# Fitting a minibinder to a helix and loop of an EthD domain protein

The surface that the binder covered, on an EthD domain-containing protein from Mycobacterium, consisted mainly of the end of a helix and the loop leading out of it. It mixed hydrophobic side chains with polar and charged ones. Every structure and binding effect described here was predicted by computation, not measured.

Target sequence: MPHAIMLAFTQPTSPESEEAFNDWYSNKHIRDLVTIPGVIAATRYEIAHDVETLPGVGGPEQKYLAIYEIEGETDADLESFAETLRNALTDGTADISVHLDMTRLGASLCLPLTERLERAATTETSPA

Starting binder sequence: KKKKKKKKKKKKKKKEKQLKKILKRLKKVLEILKDMGDPNDPNAKFWRDMAIYIAKQLFKRAPKDSPIYKRAMELYKKIKNQ

Here is the predicted structure of the unmutated complex.
Amino acid sequence: MPHAIMLAFTQPTSPESEEAFNDWYSNKHIRDLVTIPGVIAATRYEIAHDVETLPGVGGPEQKYLAIYEIEGETDADLESFAETLRNALTDGTADISVHLDMTRLGASLCLPLTERLERAATTETSPA
Amino acid sequence: KKKKKKKKKKKKKKKEKQLKKILKRLKKVLEILKDMGDPNDPNAKFWRDMAIYIAKQLFKRAPKDSPIYKRAMELYKKIKNQ
Repeated sequence: MPHAIMLAFTQPTSPESEEAFNDWYSNKHIRDLVTIPGVIAATRYEIAHDVETLPGVGGPEQKYLAIYEIEGETDADLESFAETLRNALTDGTADISVHLDMTRLGASLCLPLTERLERAATTETSPA
Repeated sequence: KKKKKKKKKKKKKKKEKQLKKILKRLKKVLEILKDMGDPNDPNAKFWRDMAIYIAKQLFKRAPKDSPIYKRAMELYKKIKNQ
């Protein structure tokens, strides 16, 4: 089974703060979060809002997404991770920039429902 | 006896160092609030709530007669008077 994940949808407080926001997030925040117990890996993305996926289908409002792979197999494990994250923010292990717009922050913890399905792994079988 | 007292002193010093880190974090959050300028900014509510949360962590962990507890209470009262 793939790892559980945390999704963090974010954006800066203003266009003027965007450079500082991205510098902080990419060069400090994500690195601090990877040191937190239970975090396996992290990748940051810019959401491509100018690219329409399907006609009339919208996406999240935020400009950026961070995906954290985390240890955990149950809701209780995710609750334990969330407490660990809050402790890290409380004791200064990780910070939150004033440039992060907290009014539009989205954060979710997710469990995997399937194995990782690769294109090559689904080839048709030969008849016996 | 002496080994047990030394171990207890080391544990107390480590806990005090952790509490000082939390207090420093609280002070930093309060500086952010001062620098925002607009108390009605929706983001100010978040930072205020975070400061209250951190102060409550100090109340739970620090001895009530300690300087850290007293300082946290002082800062907490300032948050509530805003």

The 82-residue, lysine-rich minibinder could not initially be placed on the target with confidence. A script chose the changes, and each mutant was built from and compared with the working design, meaning the best one so far.

## p.Arg25Leu

Binder Arg25, in helix 1, had no assignable target partner when it became leucine. The change was predicted to be damaging. The placement stayed uncertain, although the position may have needed a polar side chain.

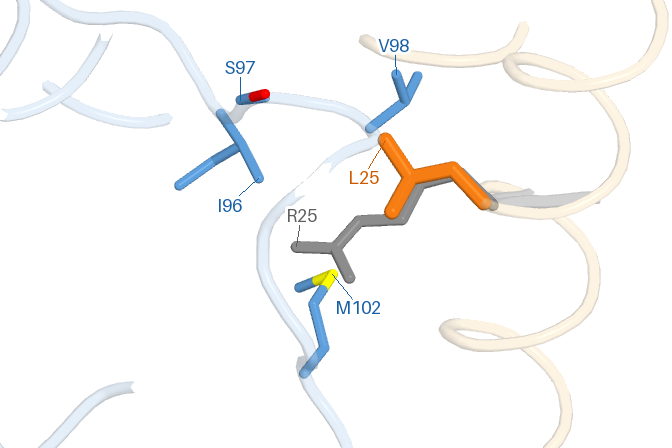
Binder p.Arg25Leu, with the old binder overlaid on the new pose, showing the old side chain in gray, the new in orange, and target Ile96, Ser97, Val98 and Met102 in blue. Here and below, any dashes link polar atoms that lie close in one sampled model; the text goes by what most predictions agree on, which may be fewer bonds.

## p.Asp65Gly

Glycine replaced Asp65, a binder loop residue with no established contacts. This was predicted to be tolerated, but was not kept. The pose remained unresolved, and the loop could perhaps absorb the extra flexibility.

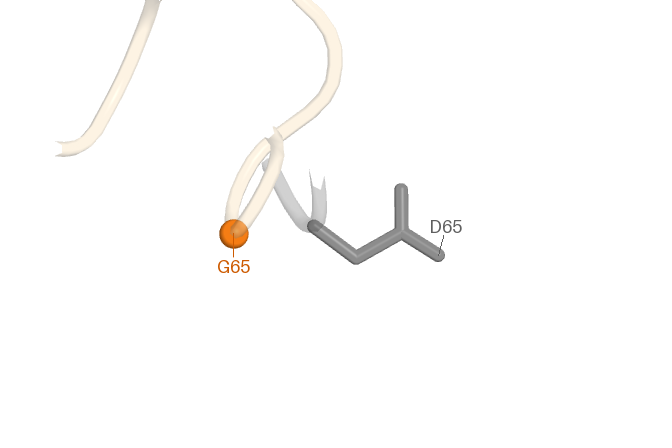
Binder p.Asp65Gly, with no target residue near enough to draw.

## p.Lys21Leu

In binder helix 1, Lys21, whose partners were unknown, became a hydrophobic leucine. The mutant underperformed in silico. No reliable interface emerged to explain why.

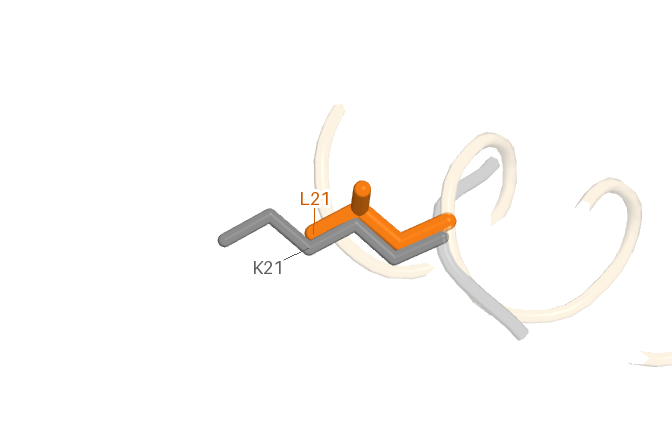
Binder p.Lys21Leu, with the old binder overlaid on the new pose and no target residue in drawing range.

## p.Tyr53Phe

Tyr53 in binder helix 2, also without defined contacts, lost its hydroxyl. Predicted binding was essentially unchanged, and tyrosine was retained. The binder still had no clear placement, and the hydroxyl seemed to matter little in this background.

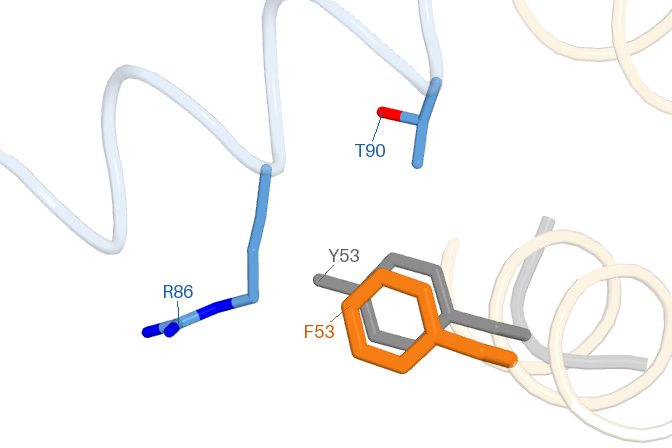
Binder p.Tyr53Phe beside target Arg86 and Thr90.

## p.Asn43Arg

A long, positive arginine replaced Asn43, which had no identifiable partner from its place in binder helix 2. The mutant was predicted to bind more weakly. Extra length or charge may have been unwelcome, but the pose was too doubtful to tell.

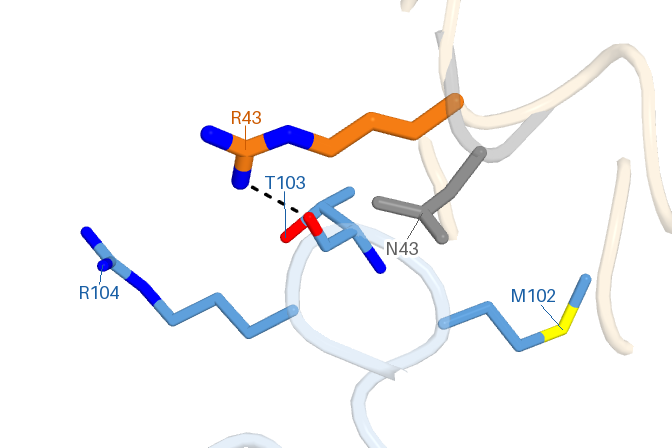
Binder p.Asn43Arg near target Met102, Thr103 and Arg104, with the old binder overlaid on the new pose.

## p.Arg61Trp

Further along binder helix 2, Arg61, its contacts undetermined, became tryptophan. In silico, this underperformed the working design. No dependable contacts appeared, so the loss of a flexible hydrogen-bond donor was only a possible cause.

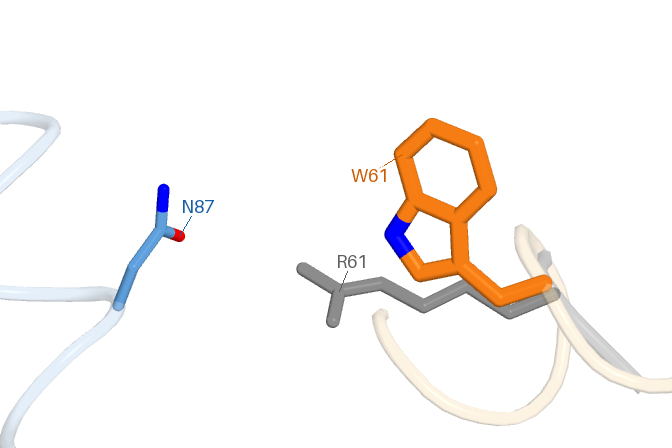
Binder p.Arg61Trp beside target Asn87.

## p.Lys21Glu + p.Ile22Val

Two neighbors in binder helix 1, neither with a known partner, changed together: Lys21 reversed its charge and Ile22 lost a methyl group. The pair was predicted to be damaging. The placement remained ambiguous, and neither change could be blamed individually.

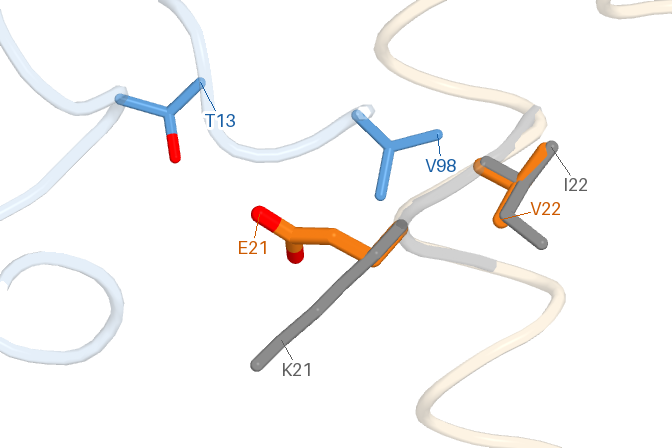
Binder p.Lys21Glu + p.Ile22Val with target Thr13 and Val98, the old binder superimposed on the new pose.

## p.Gln18Glu

Gln18 in binder helix 1 had no settled contacts when it became glutamate. Weaker binding was predicted. The model gave no trustworthy structural explanation, though a carboxylate cannot donate hydrogen bonds as an amide can.

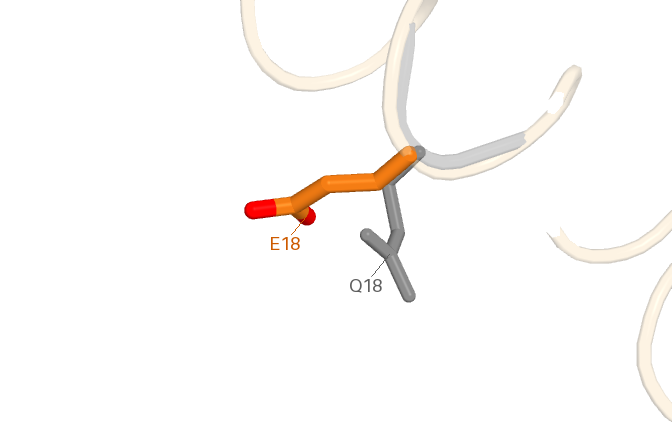
Binder p.Gln18Glu, with the old binder superimposed on the new pose and no target residue close enough to show.

## p.Phe46Val + p.Trp47Val

Valines replaced two adjacent aromatics in binder helix 2, both without established partners. The double mutant underperformed in silico. Its pose was uncertain too, but valine offers less hydrophobic surface and suits helices poorly, and either property could have contributed.

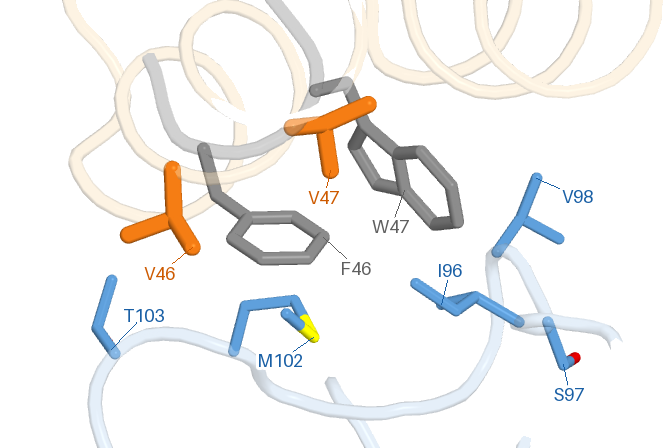
Binder p.Phe46Val + p.Trp47Val near target Ile96, Ser97, Val98, Met102 and Thr103.

## p.Met36Leu + p.Met50Gln

Two binder methionines with undefined contacts changed, Met36 in a loop to leucine and Met50 in helix 2 to glutamine. The combination was predicted to be tolerated and was not carried forward.

Leu36 rested against target Val98, while Gln50 made no persistent contact with the target. The effects may have been small or may have offset each other. Either way, a definable contact did not by itself make a better design.

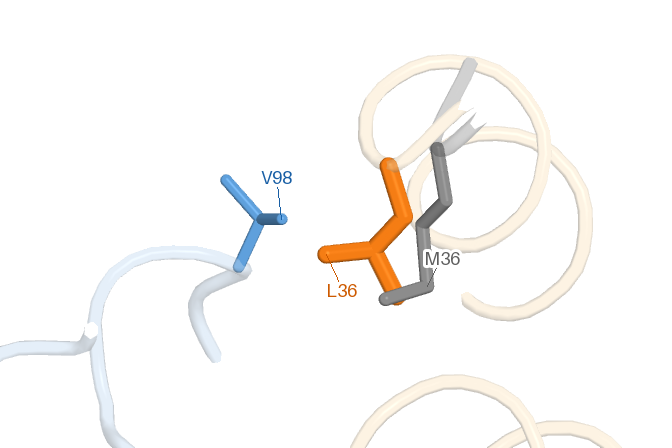
The binder's p.Met36Leu change beside target Val98.

## p.Ile32Gln

Polar glutamine replaced Ile32 in binder helix 1, a residue with no known target contact. The mutant was predicted to bind more weakly. It could not be placed reliably, and disturbed packing within the binder was one possible reason.

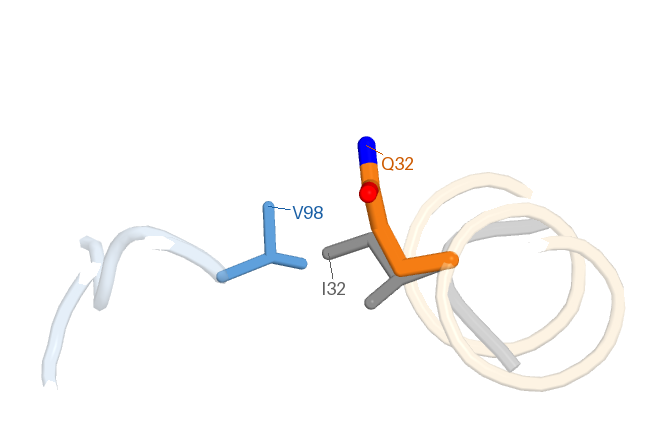
Binder p.Ile32Gln near target Val98.

## p.Lys28Tyr

Lys28, another binder helix 1 residue without an assigned partner, became tyrosine. This underperformed in silico, leaving the starting sequence as the working design. The unresolved interface offered no explanation.

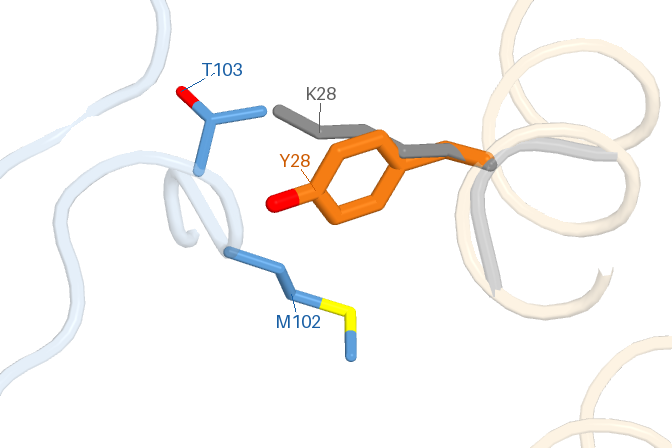
Binder p.Lys28Tyr with target Met102 and Thr103, the old binder overlaid on the new pose.

## p.Asn43Gln + p.Phe46Trp

In binder helix 2, Asn43 was lengthened by one methylene and Phe46 was enlarged to tryptophan. Neither original residue had definable contacts. The pair was predicted to be advantageous, and the mutant became the working design.

The binder now had a defined position against the target loop. Gln43 hydrogen-bonded to target Asp101 and the backbone of Met102, while Trp46 lay against target Ile96 and Met102. About one helical turn apart, the two side chains could address the same patch. The longer amide plausibly reached polar groups while the broader ring covered hydrophobic ones, but neither change was tested alone, so the credit belonged to the pair.

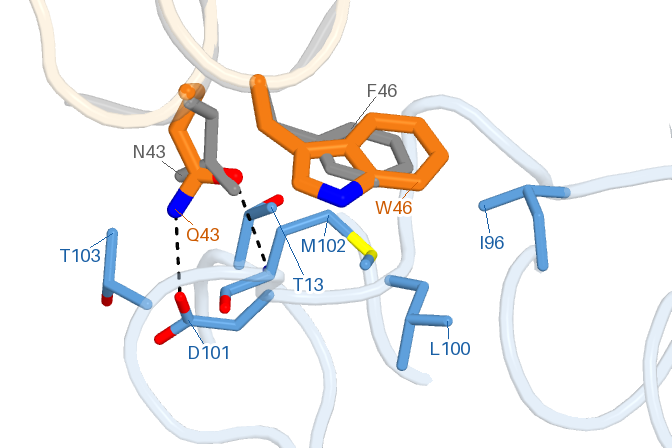
Binder p.Asn43Gln + p.Phe46Trp with target Thr13, Ile96, Leu100, Asp101, Met102 and Thr103.

## p.Arg25Asn

Arg25 in binder helix 1 now hydrogen-bonded to the backbone of target Leu89 and Ala94 and leaned on Asp95. It was shortened to a neutral asparagine. The mutant outperformed the working design in silico and replaced it.

Asn25 hydrogen-bonded to the backbone of target Leu89 and Thr90 and sat against Asp91 and Gly92. One turn away, binder Lys21 gained contact with target Asp91 and a hydrogen bond to Thr93. A compact amide probably let helix 1 settle against the end of the target helix while still satisfying its backbone groups. The similarly sized leucine could not make such bonds, consistent with its earlier result, although that came in a different background.

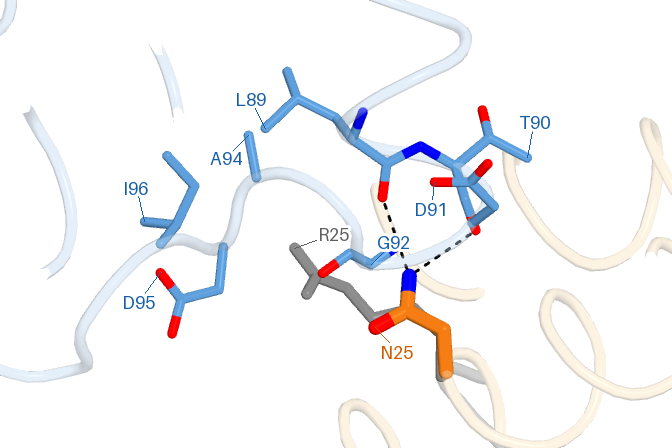
Binder p.Arg25Asn among target Leu89, Thr90, Asp91, Gly92, Ala94, Asp95 and Ile96.

## p.Met50Phe

Phenylalanine replaced Met50 in binder helix 2, which had only grazed target Leu89. The mutant was predicted to bind more tightly, and the change joined the working design.

Phe50 made fuller contact with target Leu89, probably because a broad, rigid ring covered the leucine better than a slender, flexible chain. Glutamine, tried here earlier as part of a pair, had found no lasting partner.

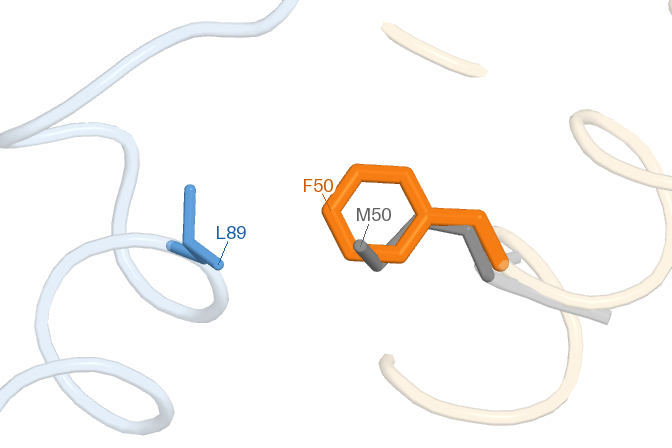
Binder p.Met50Phe beside target Leu89.

## p.Lys10Glu

Lys10, in the lysine-rich start of binder helix 1, had no sustained target contact before its charge was reversed. Predicted binding was about the same, so lysine stayed. Glu10 did not engage the target either, which likely explained the indifference.

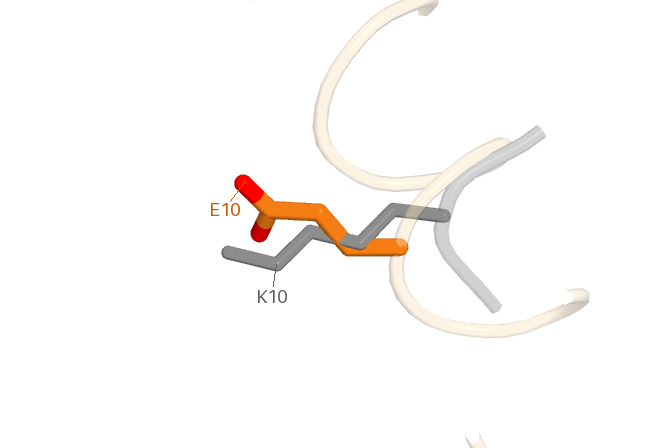
Binder p.Lys10Glu, with no target residue within drawing distance.

## The design carrying p.Arg25Asn + p.Asn43Gln + p.Phe46Trp + p.Met50Phe

The best design overall far outperformed the start in silico and had a confidently predicted interface.

Final binder sequence: KKKKKKKKKKKKKKKEKQLKKILKNLKKVLEILKDMGDPNDPQAKWWRDFAIYIAKQLFKRAPKDSPIYKRAMELYKKIKNQ

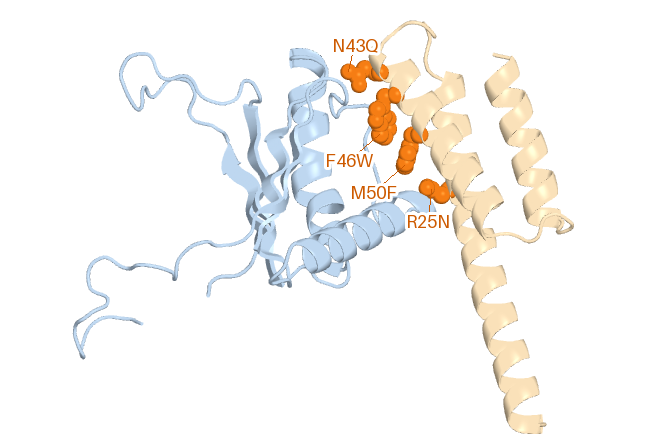
The whole final complex, with the target in pale blue, the binder in pale orange and the side chains that differ from the start as orange spheres.

## What this target wanted from a binder

The predictions favored large aromatics on binder helix 2. Trp46 covered target Ile96 and Met102, Trp47 lay along target Ile96, Ser97 and Val98, and Phe50 met target Leu89. Polar side chains flanked them, with binder Gln43 hydrogen-bonding to target Asp101 and the Met102 backbone, and binder Arg61 to target Asn87. Binder Ile54 and Gln57 both touched target Thr90 but were never varied.

On binder helix 1, the predictions favored a short amide at position 25, facing the backbone at the end of the target helix. Around it, binder Gln18 hydrogen-bonded to target Asp91, binder Lys21 engaged target Asp91 and Thr93, and binder Ile22 supplied hydrophobic contact with target Thr90 and Asp91.

The predictions argued against leucine at binder position 21 or 25, glutamate at 18, arginine at 43 and tryptophan at 61. They also disfavored p.Lys21Glu + p.Ile22Val and shrinking both aromatics at 46 and 47 to valine, as well as tyrosine at 28 and glutamine at 32, outside the final contacts. All these losses arose before the working design had a reliable pose, so their causes remained uncertain. Overall, the favored pattern was broad rings over the target's hydrophobic side chains, bordered by hydrogen-bond donors of suitable length for its backbone and aspartates.